The target is a transcriptional regulator from Companilactobacillus, or possibly one domain of it.

Target sequence: MFSYGKDTIAVAPGATIYEQIVDRKITISDFSQKIGMNKKDTEQLFTGKIEITPEIANKLTKILGIPTTFWLNMEAQYRDDLKQIKLEQKDSGCNFSKIEN

Starting nanobody, numbered sequentially along its chain: QVQLVESGGGLVQAEGSLRLSCLVSGDDFRYSRLGWYRQAPGKQREFVARIVTERNTYYADSVRGRFTISKDNSKKTLYLQMGSLQPEDTAVYYCRLLGYGNYWGQGTQVTVSS

Modelled complex:
């Protein structure tokens, strides 16, 4: 999932998760079972609507072999990027929204 | 500890091309998000391009179609192929690695003359 500001692109950790399961030939169904999520929650994980908590990061480590700190650092950066995008949109997008509405 | 060393900057004529390289020391290159940012004089640092895998790339609108990000995992090197360069592309270009930590290179100057 990509989110866009003027100068900032936020990419959810779920984009990396998706690429890793594809590379390992793990189906989305198998991944959902291993991570303990239904179809809806798995889609929300891929799109960044579900936060990567330490519990989720530990499960990702067990499934994918990539350390927990990697996932937590990506989550922190994603949330910082989203915050920056909101600031960029406030500077340019809020003015447009008030005029157009 | 991860270190990033950029090279390949310089002076080039408008419509010219340059290839930037970023050599990364460390073991997390393969999984990490790698990117290029740039900062023109008197302006804020801005995103240029990002890569995770060859199939997971993204570009700022201002460079899409002109610039290509790529990497070589065996050489632990990130690349930015810059084509159709314009004076507004003049900036210090920084590589970035986001993985176990968040690391920046020292930057390499690109100057595009008209």
């Amino acid at each position: 999932m990509f989110s866009y500001g003027k100068d900032t692109i936020a990419v959810a950790p779920g984009a990396t998760i998706y690429e890793q399961i594809v590379d390992r030939k793990i189906t989305i169904s198998d991944f959902s079972q291993k991570i303990g999520m239904n179809k809806k929650d798995t889609e929300q994980l891929f799109t960044g609507k579900i936060e990567i908590t330490p519990e989720i990061a530990n499960k990702l480590t067990k499934i994918l072999g990539i350390p927990t700190t990697f996932w937590l650092n990506m989550e922190a950066q994603y949330r910082d990027d989203l915050k920056q995008i909101k600031l960029e949109q406030k500077d340019s997008g809020c003015n447009f929204s008030k005029i157009e509405n | 500890q991860v270190q990033l060393v950029e090279s390949g900057g310089g002076l080039v004529q408008a419509e010219g091309s340059l290839r930037l390289s970023c050599l990364v020391s460390g073991d997390d290159f393969r999984y990490s998000r790698l990117g290029w940012y740039r900062q023109a004089p008197g302006k804020q640092r801005e995103f240029v391009a990002r890569i995770v895998t060859e199939r997971n790339t993204y570009y700022a609108d201002s460079v899409r179609g002109r610039f290509t990000i790529s990497k070589d995992n065996s050489k632990k090197t990130l690349y930015l192929q810059m084509g159709s360069l314009q004076p507004e592309d003049t900036a210090v270009y920084y590589c970035r690695l986001l993985g176990y930590g968040n690391y920046w290179g020292q930057g390499t100057q690109v100057t595009v003359s008209s």

Every structure here is computed, and every statement about binding is inferred from those structures rather than measured.

## Val52Thr + Gly99Arg

The starting nanobody is the first parent, meaning the best design so far. It has no reliable placement on the target, so neither Val52 in CDR2 nor Gly99 in CDR3 has known contacts. What happens when these positions gain a hydroxyl and a positive charge?

Result: Predicted binding is essentially unchanged. The candidate also lacks a reliable placement, and the parent stays.

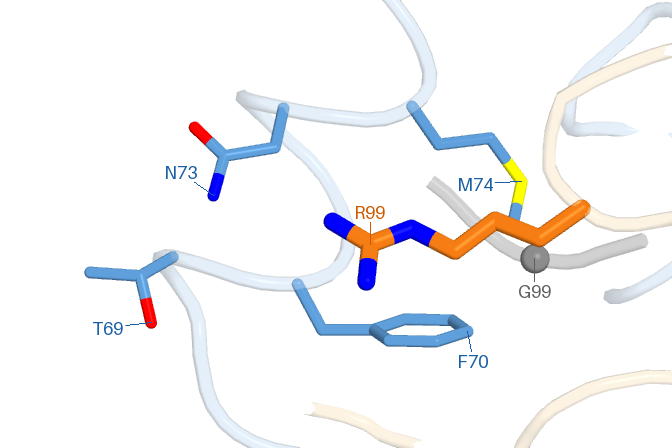
Gly99Arg near target Thr69, Phe70, Asn73 and Met74, with the old binder laid onto the new pose; close-ups show old side chains in gray, new ones in orange and target residues in blue. These views use one predicted model apiece and draw its polar contacts as dashes; the text follows the consensus of the predictions, so the two can differ.

## Val52Ile

Val52 still has no defined partner. What does lengthening it by one carbon do?

Result: The swap is predicted to strengthen binding, and this candidate becomes the parent. The nanobody now settles into a pose, with Ile52 against Ala15 and Glu19 of a target helix. The extra reach probably lets it cover alanine's methyl group and the nonpolar stem of glutamate.

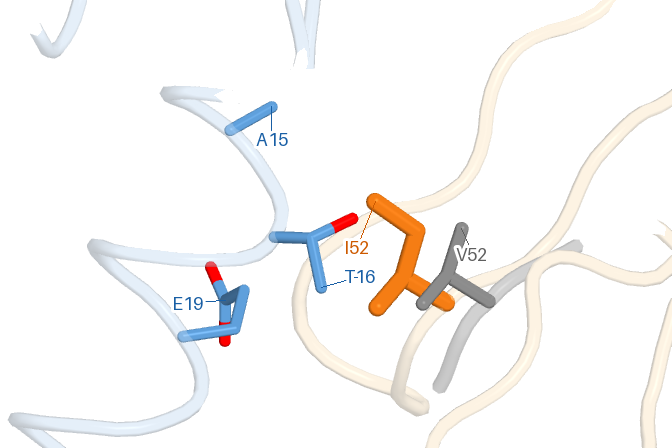
Val52Ile with target Ala15, Thr16 and Glu19.

## Tyr58Gln

Tyr58 in CDR2 rests against target Phe2. How does a flexible amide compare with the aromatic ring?

Result: Predicted binding weakens, so the parent is kept. Gln58 finds no lasting partner. Ile52 also loses target Ala15, while Thr53 loses its hydrogen bond and Arg55 its salt bridge to target Glu19. In this parent, the ring may help hold the whole loop in place.

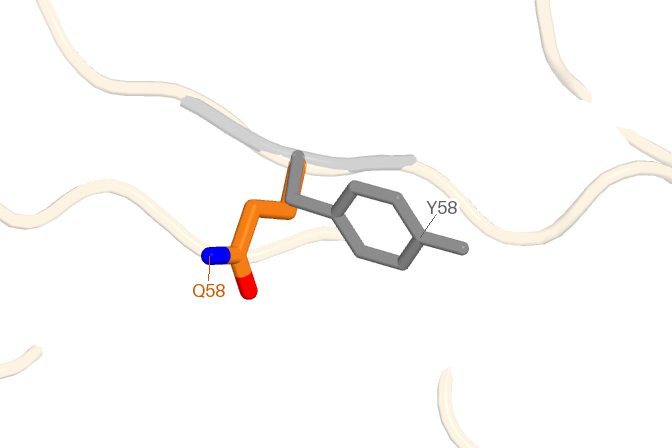
Tyr58Gln, with the old binder laid onto the new pose and no target residue near enough to draw.

## Arg33Lys

Arg33 in CDR1 hydrogen-bonds to target Thr16 and the backbone of Val11 and Ala12, and lies against Val11 and Met74. Is lysine, with the same charge, equivalent?

Result: The swap is predicted to weaken binding sharply, leaving no dependable pose, and is dropped. Charge alone seems insufficient. Lysine is shorter and lacks the flat guanidinium group that can both pack and donate hydrogen bonds in several directions.

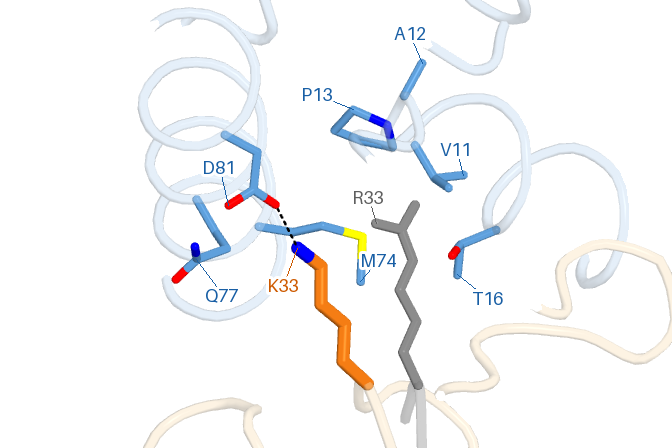
Arg33Lys with target Val11, Ala12, Thr16 and Met74.

## Thr57Ile

Thr57 in CDR2 makes no sustained contact with the target. What follows from making it hydrophobic?

Result: This candidate is predicted to weaken binding and is set aside. Its placement becomes uncertain, which the contacts do not explain.

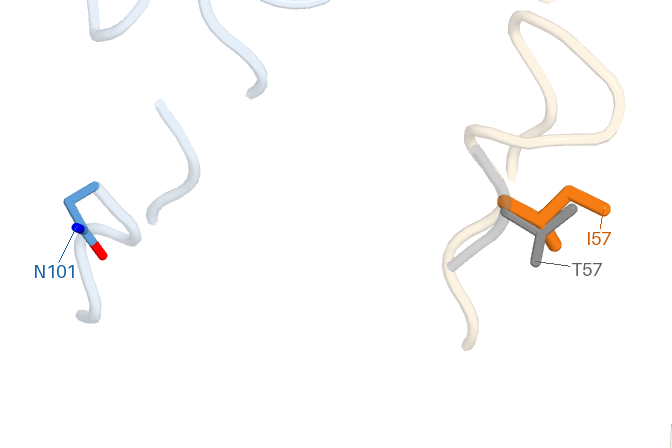
Thr57Ile with target Asn101.

## Leu98Tyr + Gly101Thr

In CDR3, Leu98 leans on target Met74 and Gln77, and Gly101 grazes Asn73. How does the loop respond to larger side chains at both positions?

Result: The pair is predicted to weaken binding greatly, and the parent stands. No clear pose remains. Crowding against the target helix is plausible, but neither swap can be singled out.

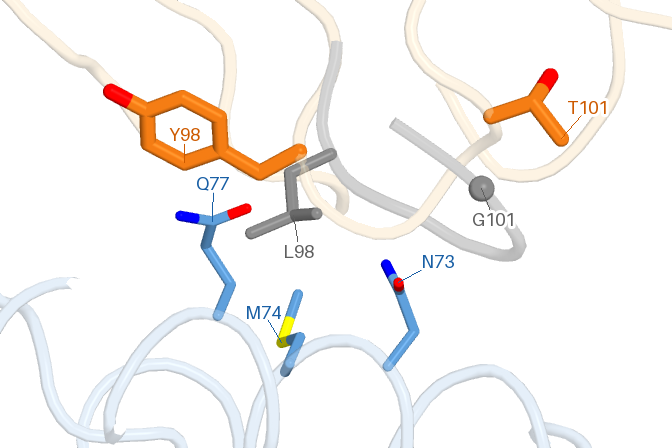
Leu98Tyr + Gly101Thr near target Asn73, Met74 and Gln77, with the candidate laid onto the parent's pose.

## Gly99Ser

The backbone of Gly99 hydrogen-bonds to target Asn73. Does a small side chain make a difference here?

Result: Even serine is predicted to weaken binding substantially, so glycine stays. The candidate has no settled pose. Glycine can adopt backbone angles that other residues disfavor, and CDR3 may need that freedom to meet Asn73.

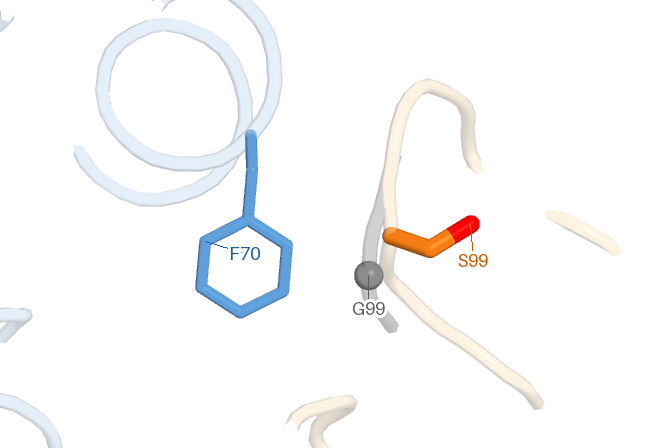
Gly99Ser with target Phe70.

## Ser32Gly

Ser32 in CDR1 only brushes target Phe70. What happens when its side chain is removed?

Result: The swap is predicted to strengthen binding, giving a new parent that carries Gly32 and Ile52. Gly32 still just brushes Phe70, and the changes appear elsewhere. Tyr58 now packs on target Val11 while Arg50 eases off it, Asp61 hydrogen-bonds to target Tyr4, and the Gly101 backbone bonds to target Asn73. Extra room or flexibility may let the nanobody seat itself better.

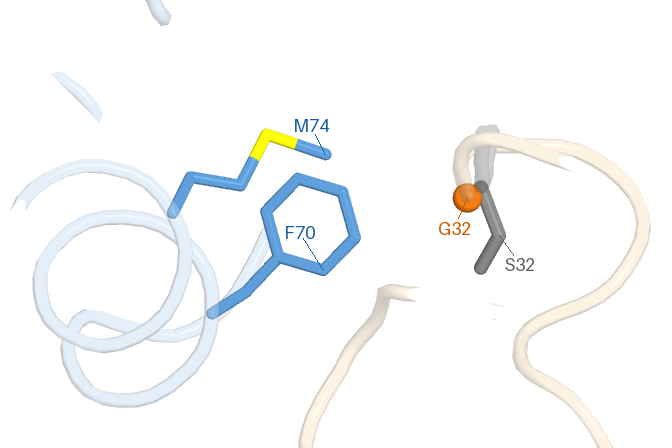
Ser32Gly with target Phe70 and Met74.

## Gly32Gln

Gly32 has only glancing contact with target Phe70. What would a long side chain do in its place?

Result: Glutamine is predicted to weaken binding and is not kept. Gln32 does pack against Phe70, but the nanobody takes a different pose. The local gain probably comes at the expense of the wider fit.

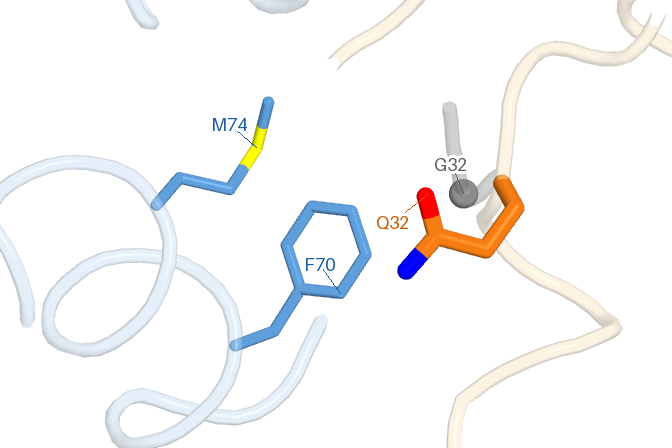
Gly32Gln with target Phe70 and Met74.

## Leu98Trp

In the current parent, Leu98 rests on target Gln77. How does tryptophan's broad ring system fare there?

Result: A large weakening of binding is predicted, with no trustworthy pose, and leucine remains. Together with the earlier Tyr98 candidate, this suggests that the site suits a moderate aliphatic side chain better than an aromatic one.

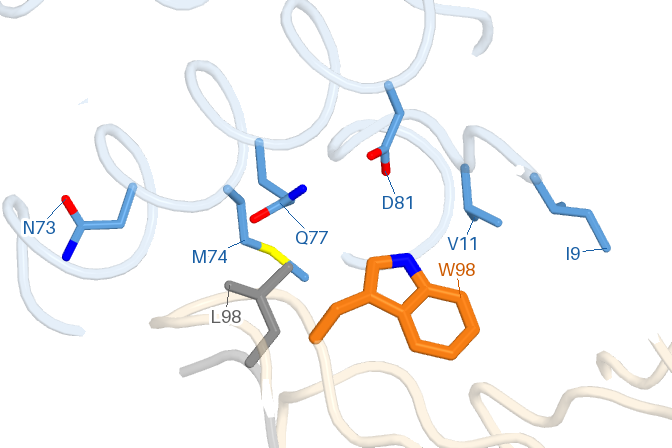
Leu98Trp with target Asn73, Met74, Gln77 and Asp81.

## Arg33Tyr + Asn56Gly

Arg33 bonds to target Val11, Ala12 and Thr16 and packs on Val11 and Met74. Asn56 in CDR2 lies against target Glu19 and hydrogen-bonds to it. What comes of a ring at the first position and no side chain at the second?

Result: Together they are predicted to weaken binding severely, and the parent is retained. Tyr33 keeps only the Met74 packing, and Gly56 hardly reaches Glu19. Arg50 gains a hydrogen bond to the target's Ile9 backbone and a salt bridge with Asp81, while Ile52 moves from Ala15 to Val11. Framework residues Glu46 and Phe47 lose their contacts with target Asp7. The new interactions apparently fail to repay the losses, though the two swaps cannot be separated.

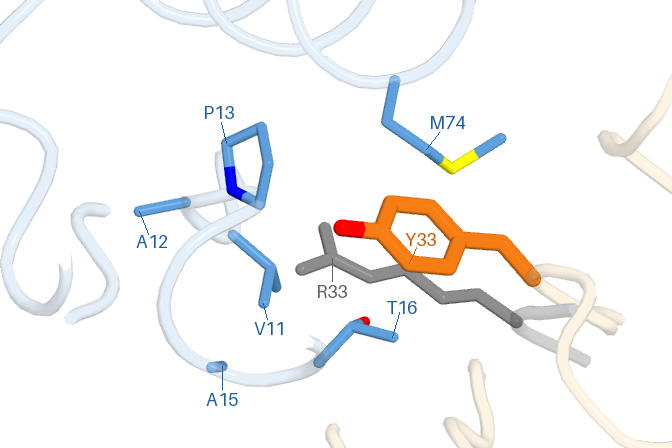
Arg33Tyr with target Val11, Ala12, Thr16 and Met74.

## Arg33Lys + Gly99Met

Arg33 retains its contacts with target Val11, Ala12, Thr16 and Met74, and the Gly99 backbone bonds to Asn73. How does lysine behave when paired with a flexible, hydrophobic methionine in CDR3?

Result: This combination is predicted to weaken binding heavily and is discarded. It has no dependable pose, echoing the separate swaps at both positions, though methionine's own effect is unknown.

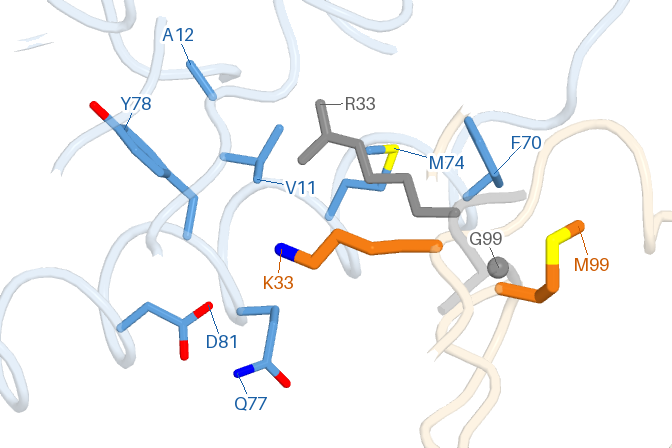
Arg33Lys + Gly99Met with target Val11, Ala12, Phe70 and Met74.

## Gly32Pro

Gly32 sits lightly against target Phe70. What is the effect of proline, which is compact and nonpolar but restricts the backbone?

Result: Proline is predicted to weaken binding drastically, and the pose becomes uncertain, so Gly32 stays. Glycine outperforms serine, glutamine and proline here, which points to a need for space, backbone freedom or both.

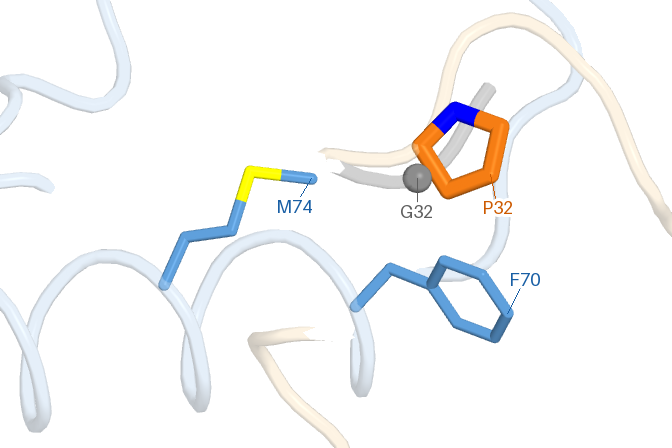
Gly32Pro with target Phe70 and Met74.

## Asp28Ser

Asp28 in CDR1 has no persistent partner on the target. Does removing its charge matter?

Result: The swap is predicted to weaken binding markedly and is left behind. Ser28 has no steady partner either, but the Gly101 backbone loses its hydrogen bond to target Asn73. An indirect effect on loop shape is possible, although the contacts do not account for so large a change.

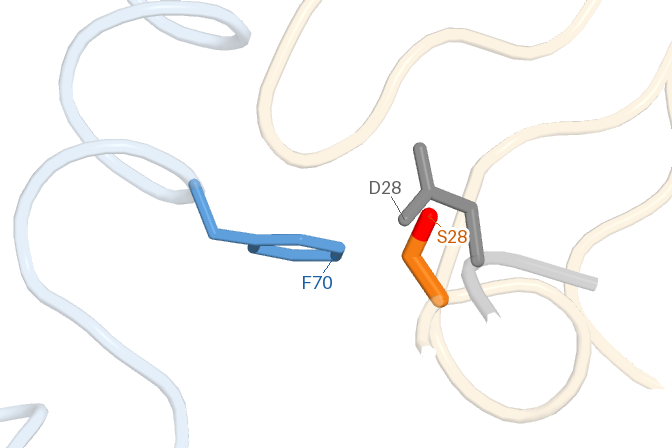
Asp28Ser with target Phe70.

## Ile52Val

Ile52 packs against target Ala15 and Glu19. With Gly32 now present, what does returning to valine do?

Result: The reversal is predicted to weaken binding steeply, and isoleucine is kept. The pose is again unresolved, as in the starting design. This supports the idea that isoleucine's extra carbon helps seat CDR2 on the helix.

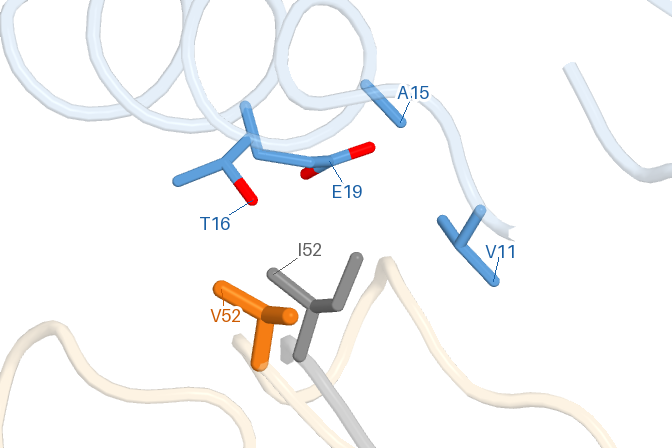
Ile52Val with target Val11, Ala15, Thr16 and Glu19.

## Arg50Gln + Tyr58Gln

In CDR2, Arg50 skims target Ile9 and Val11, while Tyr58 packs on Phe2, Ile9 and Val11. What happens when both become glutamine?

Result: The pair is predicted to strengthen binding greatly, and this candidate becomes the parent. Gln50 packs on target Ile9, and Gln58 on Phe2, Tyr4 and Ile9. Arg33 gives up its hydrogen bonds to Val11, Ala12 and Thr16, so those bonds appear dispensable in this setting.

Two smaller, neutral side chains may fit these hydrophobic target strands more closely and avoid burying a charge. Tyr58Gln alone was unfavorable in an earlier parent, so its value seems to depend on context. Arg50Gln was never tried alone, and the credit cannot be divided.

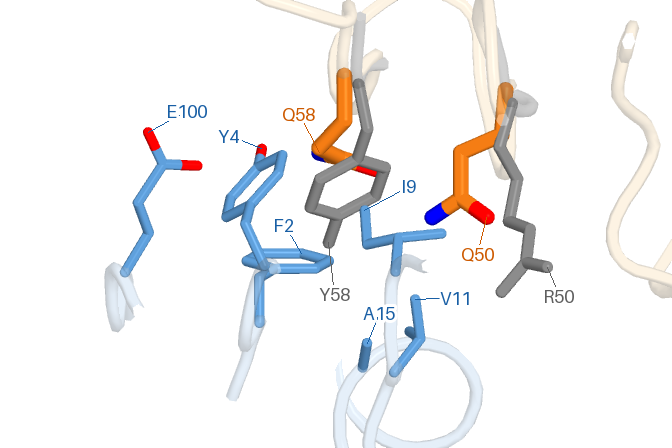
Arg50Gln + Tyr58Gln with target Phe2, Tyr4, Ile9 and Val11.

## What the predictions favor

The best design carries Ser32Gly + Arg50Gln + Val52Ile + Tyr58Gln. It has a confidently modelled interface and is predicted to bind far more strongly than the start.

Final sequence: QVQLVESGGGLVQAEGSLRLSCLVSGDDFRYGRLGWYRQAPGKQREFVAQIITERNTQYADSVRGRFTISKDNSKKTLYLQMGSLQPEDTAVYYCRLLGYGNYWGQGTQVTVSS

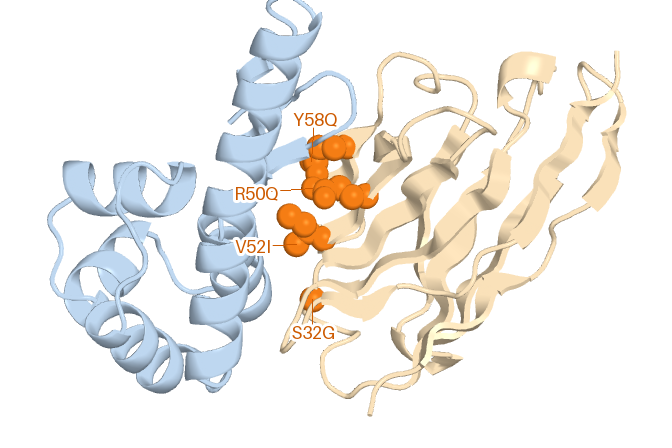
The whole final complex, with the target in pale blue, the binder in pale orange and side chains that differ from the start as orange spheres.

On the target helix bearing Ala15, Glu19 and Asp23, the predictions favor hydrophobic packing flanked by polar partners. Binder Ile52 supplies the packing, Thr53 and Asn56 hydrogen-bond to Glu19, and Arg55 forms salt bridges with Glu19 and Asp23.

Over the target strands at Phe2, Tyr4 and Ile9, they favor neutral glutamines at binder positions 50 and 58, taken together. Arg33 remains the preferred residue against target Val11. The framework contributes too: Phe47 packs on Ile9 and bonds backbone to backbone with Asp7, and Asp61 pairs with target Lys98. Binder Glu46 near Asp7 and Arg64 near Lys98 place like charges together, but neither position was varied.

Along the target surface from Ile66 to Gln77, the predictions favor a close fit. Binder Tyr31 and Tyr100 cover Ile66, Pro67 and Phe70, the backbones of Gly99 and Gly101 bond to Asn73, and Leu98 and Asn102 meet Gln77.

They disfavor side chains at binder positions 32 and 99, aromatic bulk at 98, valine at 52 and lysine at 33. They also favor keeping Asp28 and Thr57, even though neither makes steady contact with the target.